# Designing a minibinder for a Desulfofundulus transcriptional regulator

How can a small helical protein grip a surface that mixes charged and oily groups? The target, the C-terminal part of a transcriptional regulatory protein from Desulfofundulus, presents arginines and lysine beside hydrophobic side chains and a glycine-containing loop. Covering these displaces water, and any polar group that becomes buried needs a new partner.

Target sequence: MARVRATLRRTVPADQQNVITFNNIEIFPAARQVKKNGRSIKLSPREYELLLLFAQNPNRVFSRDEILDHLCGQNFFGGRKTVDIYVSRLRARLADESGKPRLIKTVRGTGYIFNFDPE

Starting binder, 93 residues: SHHLSFPELKRIVYEQAKKLKKVNKDNPAQNKELTKLVNEFLEKYKKGTLTKKLVQKLVNLLESIYEDVKAKGKAKAAEDAIVDMLDAYEAAQ

This is the structural model for those sequences.
């Protein structure tokens, strides 16, 4: 059983932690920490931001330009191909060895979607 | 977040550029340009004269190398080197 919990509708004080859970992944936004099967995994800063963006907006299509705008701000120095690189690395870190459907799907000609259907 | 010193940034960028050139061995012209841009990037960073245009030029080249080596089945090695380089630059800011 898998689900996504999102509690970020309001400003959350820095000492509060809202856990987002899906499949075998837990995201701890206040600590900027991710666990897979209960064990911490390391993500690059941009991989973490991308994961958080997707997990907070399930079943919503993001264009590469939208992802750029959300993740990198005015200091980003990559382009659309760099987004593809981070998506590729994030997919590998989220890979489910049980053969379950891929969470991050490509929408051809448009961008990416985080597909997750709660039970 | 850890701030990265210039010597640490330089070391990481050179290491990752070397890894990229290894997986891109059959394109020596592109590898020569990578070496040139990396050296220029590091020199201007150290002097405080680095421009967004130069950084974008380096990133565009990294993305071009990625496309070429991805087509040859070396995508993961290129992805890792590029991300480590970009993360190091961000950490040095």
């Amino acid at each position: 059983m898998a689900r996504v919990r999102a509690t970020l509708r309001r400003t959350v004080p820095a000492d509060q932690q809202n856990v987002i859970t899906f499949n075998n992944i837990e995201i701890f936004p206040a600590a900027r920490q991710v666990k897979k099967n209960g064990r911490s995994i390391k993500l690059s800063p941009r991989e973490y931001e991308l994961l958080l963006l997707f997990a907070q907006n399930p079943n919503r299509v993001f264009s590469r330009d939208e992802i750029l705008d959300h993740l990198c701000g005015q200091n980003f120095f990559g382009g659309r191909k760099t987004v593809d690189i981070y998506v590729s690395r994030l997919r590998a870190r989220l890979a489910d060895e049980s053969g379950k459907p891929r969470l991050i799907k490509t929408v051809r000609g448009t961008g990416y979607i985080f597909n997750f259907d709660p039970e | 977040s850890h701030h990265l010193s210039f010597p640490e940034l330089k070391r990481i960028v050179y290491e990752q550029a070397k890894k990229l050139k290894k997986v891109n061995k059959d394109n020596p012209a592109q590898n020569k340009e990578l070496t040139k841009l990396v050296n220029e990037f590091l020199e201007k960073y150290k002097k405080g004269t680095l421009t967004k245009k130069l950084v974008q030029k380096l990133v565009n080249l990294l993305e071009s190398i990625y496309e070429d080596v991805k087509a040859k089945g070396k995508a993961k090695a290129a992805e890792d080197a590029i991300v480590d380089m970009l993360d190091a630059y961000e950490a040095a800011q």

All structures and outcomes here are computed, and none comes from a binding measurement. Every edit is made in the binder, and each mutant is compared with the parent sequence, meaning the best design so far.

## 1. Positions 18 and 66

What happens on changing lysine 18 to alanine and tyrosine 66 to tryptophan?

Prediction: The modelled interaction gets stronger, and both edits join the parent sequence. On helix 3, Tyr66 rests against target Ile85, while the larger Trp66 also reaches target Asp84. The binder's own Asp84 gains a salt bridge to target Arg89, though binder Glu63 loses a hydrogen bond to target Gly79. Position 18, on helix 1, makes no lasting contact, so the broader ring is a plausible but unproven cause.

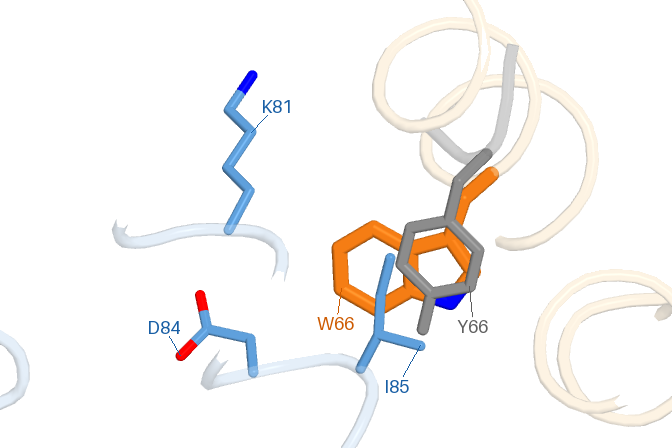
Tyrosine 66 to tryptophan, with the old side chain gray, the new one orange, and target Lys81, Asp84 and Ile85 blue. Only one of the repeated predictions is pictured each time, with dashes for its possible hydrogen bonds; some don't hold up in repeat predictions, and the text doesn't count them.

## 2. Positions 79 and 90

What about glutamate 79 to glutamine with glutamate 90 to tyrosine, both on helix 4?

Prediction: The pair is predicted to be tolerated, without benefit, so the parent sequence stays. Gln79 keeps the hydrogen bond to target Ser88 and shifts its packing from target Ile85 to Ser88 and Arg89. Tyr90 lies against target Arg46, perhaps compensating for the salt bridge it replaces.

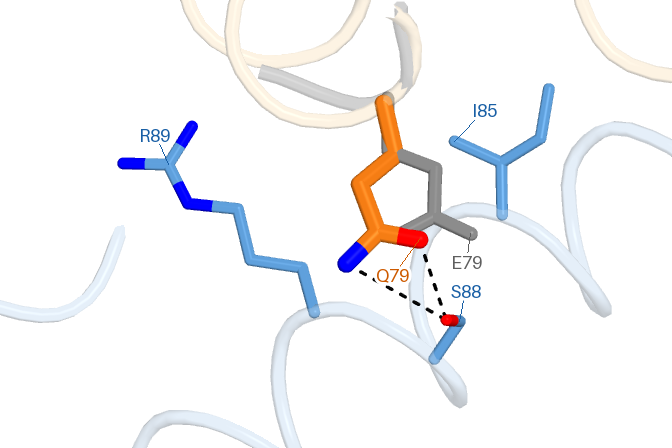
Glutamate 79 to glutamine, near target Ile85, Ser88 and Arg89.

## 3. Positions 55 and 83

How does the binder respond to valine 55 to lysine and valine 83 to threonine?

Prediction: This mutant is expected to be a stronger binder and becomes the parent sequence. Thr83, on helix 4, keeps valine's packing against target Tyr86 and Arg89 and adds a hydrogen bond to that arginine. Position 55, on helix 3, touches target Phe77 either way, and binder Glu63 regains its bond to target Gly79. Adding a hydroxyl without extra bulk may help, though neither edit is tested alone.

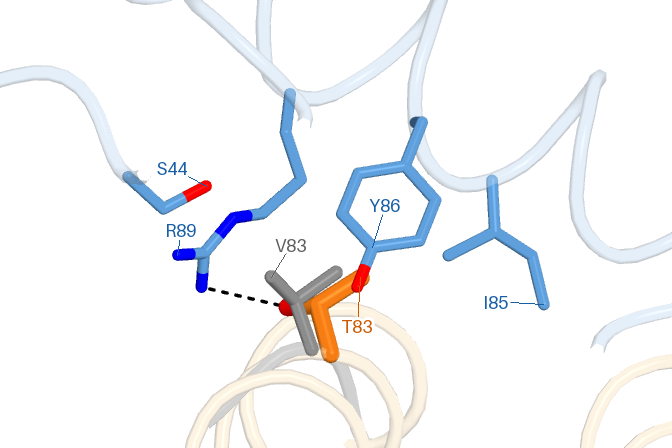
Valine 83 to threonine, near target Ser44, Ile85, Tyr86 and Arg89.

## 4. Positions 55 and 67

What follows from lysine 55 to histidine and glutamate 67 to asparagine?

Prediction: These helix 3 edits are predicted to be very damaging. In the parent sequence, Lys55 contacts target Phe77 and Glu67 forms a salt bridge with target Lys81. The mutant cannot be placed reliably on the target, so blaming the lost charge pair remains a guess.

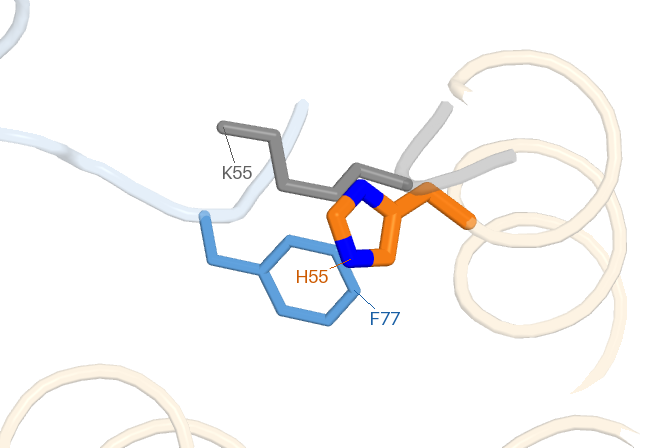
Lysine 55 to histidine, with target Phe77.

## 5. Position 63

What does glutamate 63 to glutamine do?

Prediction: It is predicted to weaken binding greatly. Glu63, on helix 3, hydrogen-bonds to the backbone of target Gly79 and Thr82 and to the Thr82 side chain. Gln63 still touches target Lys81 but makes none of these bonds. A charged carboxylate probably suits this cluster of donors better than a neutral amide.

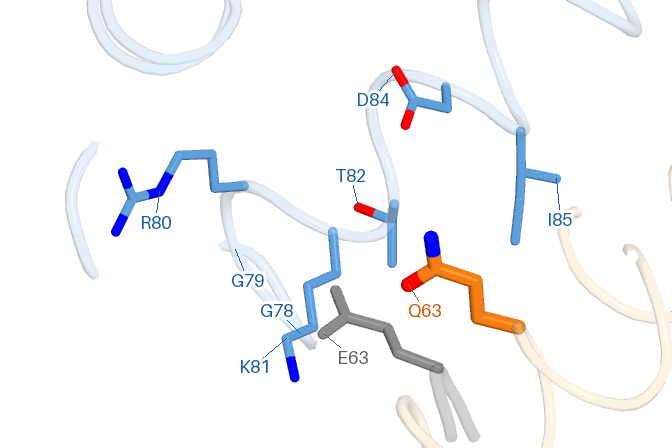
Glutamate 63 to glutamine, near target Gly79, Lys81 and Thr82.

## 6. Position 86

How does leucine 86 to lysine fare?

Prediction: The edit is computed to be highly unfavorable. Leu86, on helix 4, sits against target Phe77. Lysine keeps that contact, bonds to the Phe77 backbone and reaches target Thr82. The cost of partly burying a charge may outweigh these additions.

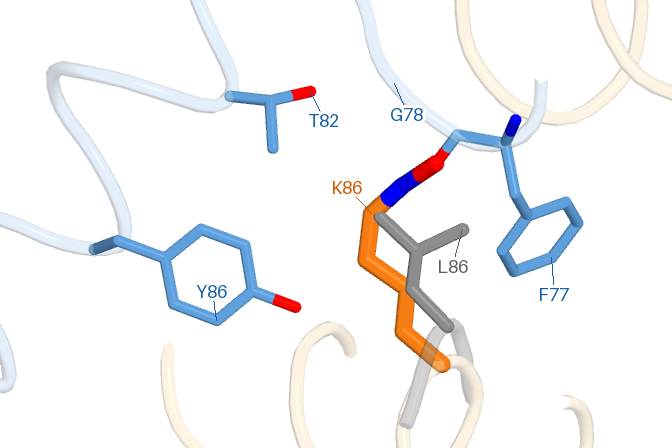
Leucine 86 to lysine, near target Phe77, Gly78, Thr82 and Tyr86.

## 7. Positions 63 and 90

What comes of glutamate 63 to alanine with glutamate 90 to tryptophan?

Prediction: The modelled interaction gets weaker. Ala63 touches target Lys81 but cannot supply glutamate's hydrogen bonds, and Trp90 exchanges the salt bridge with target Arg46 for simple packing. Mutant 5 suggests that position 63 contributes to the loss.

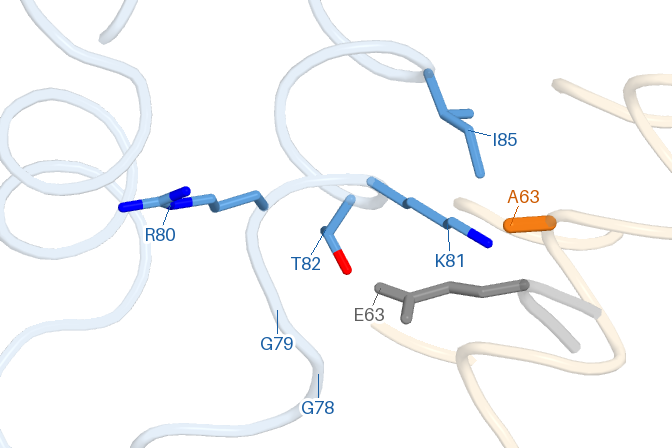
Glutamate 63 to alanine, near target Gly79, Lys81 and Thr82.

## 8. Positions 63 and 82

What is the effect of glutamate 63 to leucine and isoleucine 82 to valine?

Prediction: A much weaker binder is expected. Leu63 lies against target Lys81, Thr82 and Ile85, while Val82, on helix 4, retains isoleucine's contact with target Ile85. Nonpolar packing seems a poor substitute for the lost hydrogen bonds, although the smaller valine may also matter.

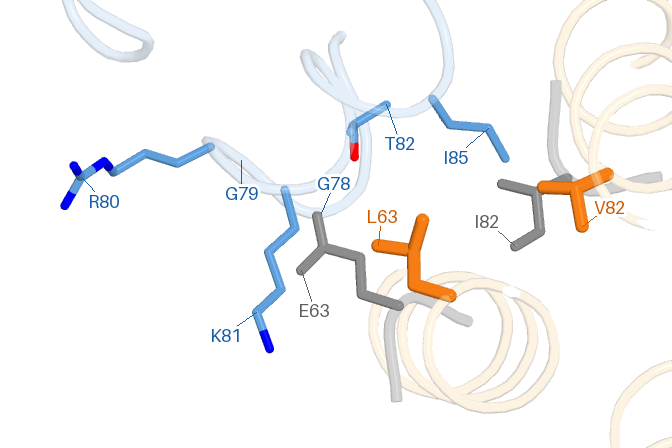
Glutamate 63 to leucine and isoleucine 82 to valine, near target Lys81, Thr82 and Ile85.

## 9. Position 90

What happens with glutamate 90 to aspartate?

Prediction: This edit is predicted to be advantageous and enters the parent sequence. Both acids form a salt bridge with target Arg46, so the contacts do not explain the gain. Possibly the shorter side chain gives up less freedom on pairing.

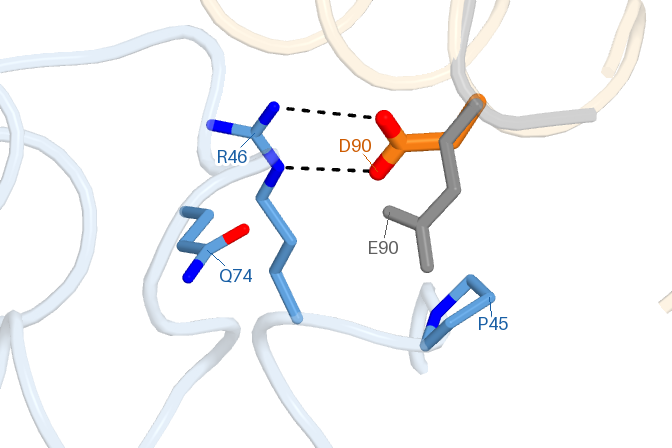
Glutamate 90 to aspartate, near target Pro45, Arg46 and Gln74.

## 10. Position 14

How does tyrosine 14 to arginine affect the design?

Prediction: The modelled interaction is essentially unchanged, and the edit is not kept. Neither side chain at this helix 1 position steadily engages the target.

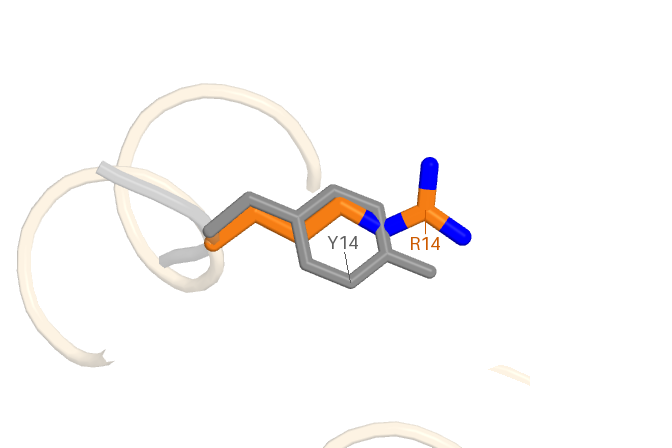
Tyrosine 14 to arginine, with no target residue close enough to draw.

## 11. Position 64

What does serine 64 to asparagine do?

Prediction: It is computed to be neutral, leaving the parent sequence in place. Ser64, on helix 3, has no lasting target contact, and Asn64 only grazes target Lys81. Binder Glu67 loses its salt bridge to that lysine at no evident cost, so this bridge alone is unlikely to explain mutant 4.

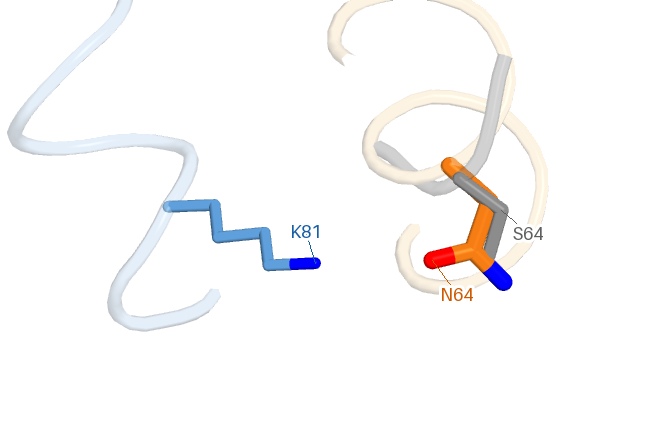
Serine 64 to asparagine, near target Lys81.

## 12. Positions 23 and 45

What about valine 23 to isoleucine with tyrosine 45 to glutamine?

Prediction: Together they are predicted to be tolerated, with no gain, and are not carried forward. These positions, on helices 1 and 2, lack steady target contacts before and after.

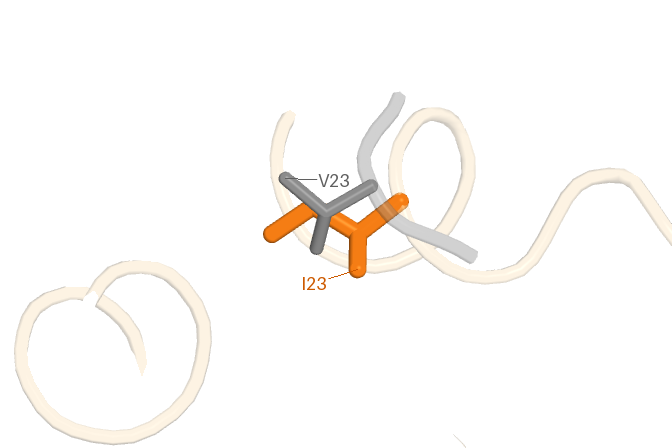
Valine 23 to isoleucine, with no target residue close enough to draw.

## 13. Positions 86 and 90

How do leucine 86 to methionine and aspartate 90 to isoleucine fare?

Prediction: The pair is predicted to weaken binding. Met86 keeps the contact with target Phe77 and adds target Thr82. Ile90 touches target Arg46 without pairing with its charge, and binder Asp87 loses its packing against target Ser44. The missing salt bridge may matter, but mutant 2 tolerates its loss, so the cause is uncertain.

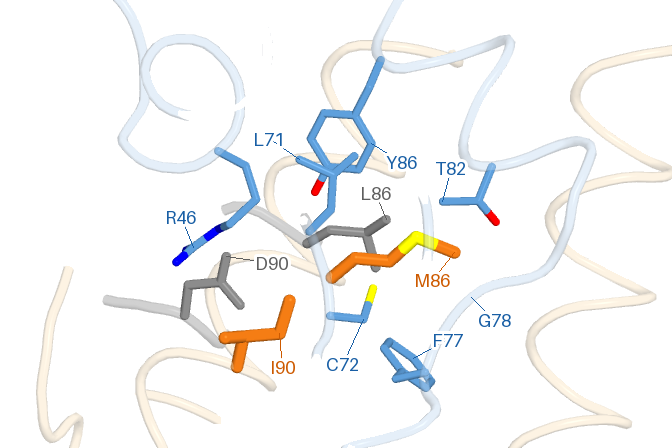
Leucine 86 to methionine and aspartate 90 to isoleucine, near target Arg46, Phe77 and Thr82.

## 14. Positions 66 and 67

What follows from tryptophan 66 to phenylalanine and glutamate 67 to tryptophan?

Prediction: The modelled interaction gets far weaker. Phe66 keeps target Ile85 but no longer reaches target Asp84, and Trp67 meets target Lys81 without a salt bridge. Binder Glu63 and Asp87 also lose hydrogen bonds, suggesting that the rearranged bulk disturbs the wider fit.

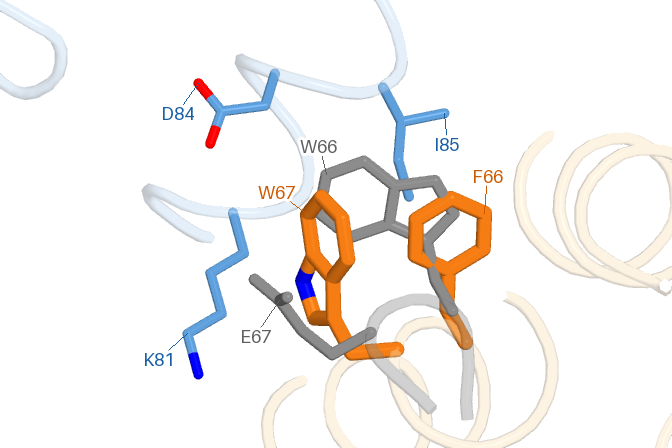
Tryptophan 66 to phenylalanine and glutamate 67 to tryptophan, near target Lys81, Asp84 and Ile85.

## 15. Positions 63 and 82

What comes of glutamate 63 to leucine with isoleucine 82 to proline?

Prediction: This combination is predicted to be severely damaging. Leu63 contacts target Lys81 and Ile85 but lacks glutamate's hydrogen bonds. Pro82 still touches target Ile85, yet nearby binder Glu79 loses its hold on target Ile85 and Ser88, perhaps because proline distorts helix 4.

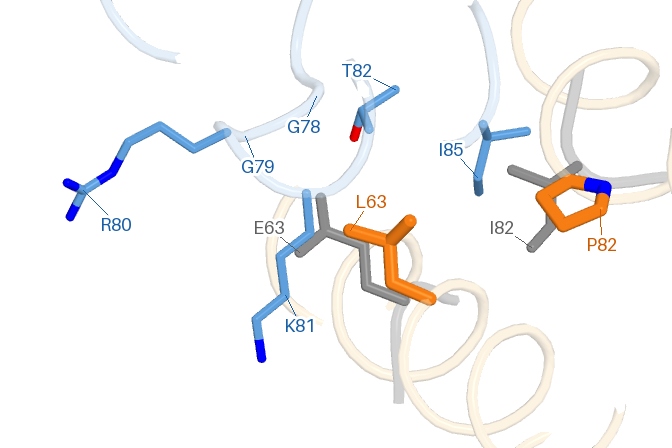
Glutamate 63 to leucine and isoleucine 82 to proline, near target Lys81, Thr82 and Ile85.

## 16. Position 63

What is the effect of glutamate 63 to aspartate?

Prediction: The mutant is expected to be a far weaker binder. Asp63 retains the charge and the contact with target Lys81 but loses the hydrogen bonds to target Gly79 and Thr82. One methylene shorter, it apparently cannot reach them.

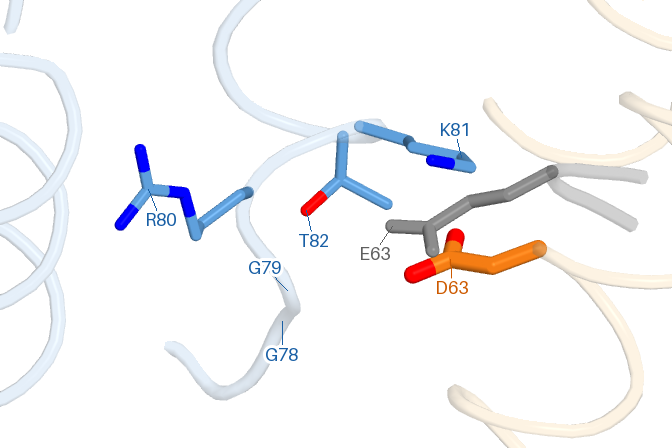
Glutamate 63 to aspartate, near target Gly79, Lys81 and Thr82.

## 17. Positions 83 and 87

What happens with threonine 83 to tyrosine and aspartate 87 to phenylalanine?

Prediction: These helix 4 edits are computed to be strongly unfavorable. Tyr83 trades threonine's hydrogen bond to target Arg89 for bonds to target Ser44 and Glu47. Phe87 touches target Ser44 but forfeits aspartate's bonds to it and to target Tyr86. Binder Glu63 loses hydrogen bonds too, so the large rings may shift the binder.

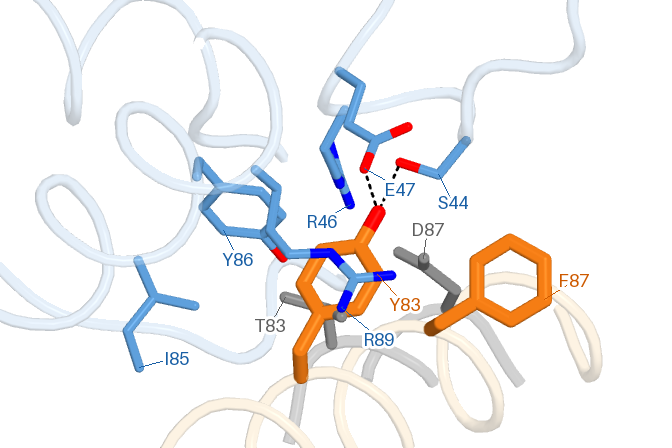
Threonine 83 to tyrosine and aspartate 87 to phenylalanine, near target Ser44, Glu47, Tyr86 and Arg89.

## What this target wants from a binder

The best design is mutant 9, predicted to bind far more strongly than the start. Its accumulated edits give Ala18, Lys55, Trp66, Thr83 and Asp90.

Final sequence: SHHLSFPELKRIVYEQAAKLKKVNKDNPAQNKELTKLVNEFLEKYKKGTLTKKLKQKLVNLLESIWEDVKAKGKAKAAEDAITDMLDAYDAAQ

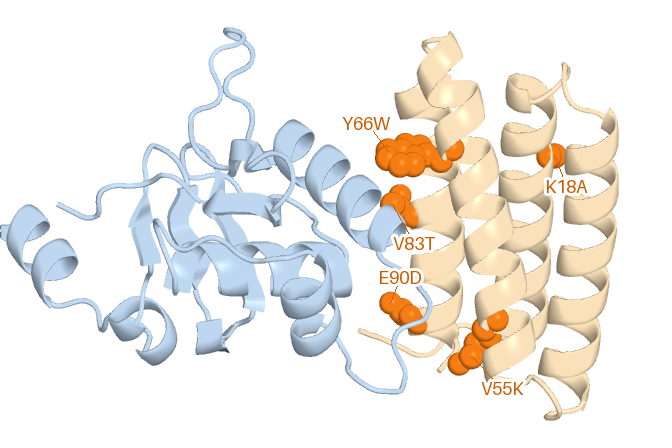
The final complex, with the target pale blue, the binder pale orange and side chains that differ from the start as orange spheres.

The predictions favor an interface carried by binder helices 3 and 4. The clearest preference is for Glu63, which seems to have both the charge and the reach to bond with target Gly79 and Thr82. Other binder acids meet the target's basic residues: Glu67 pairs with Lys81, Asp80 and Asp84 with Arg89, and Asp90, preferred over glutamate, with Arg46.

Leucine is favored over lysine at binder position 86, beside target Phe77. Paired edits suggest, less firmly, a broad aromatic at 66 over target Ile85, a small hydroxyl-bearing residue at 83 beside target Arg89, and aspartate at 87 for target Ser44 and Tyr86.

The predictions argue against replacing Glu63 or putting a positive charge at 86, and raise doubts about proline at 82 and large rings at 67, 83 and 87. They favor matching each side chain's length and polarity to its target partner over simply adding contacts.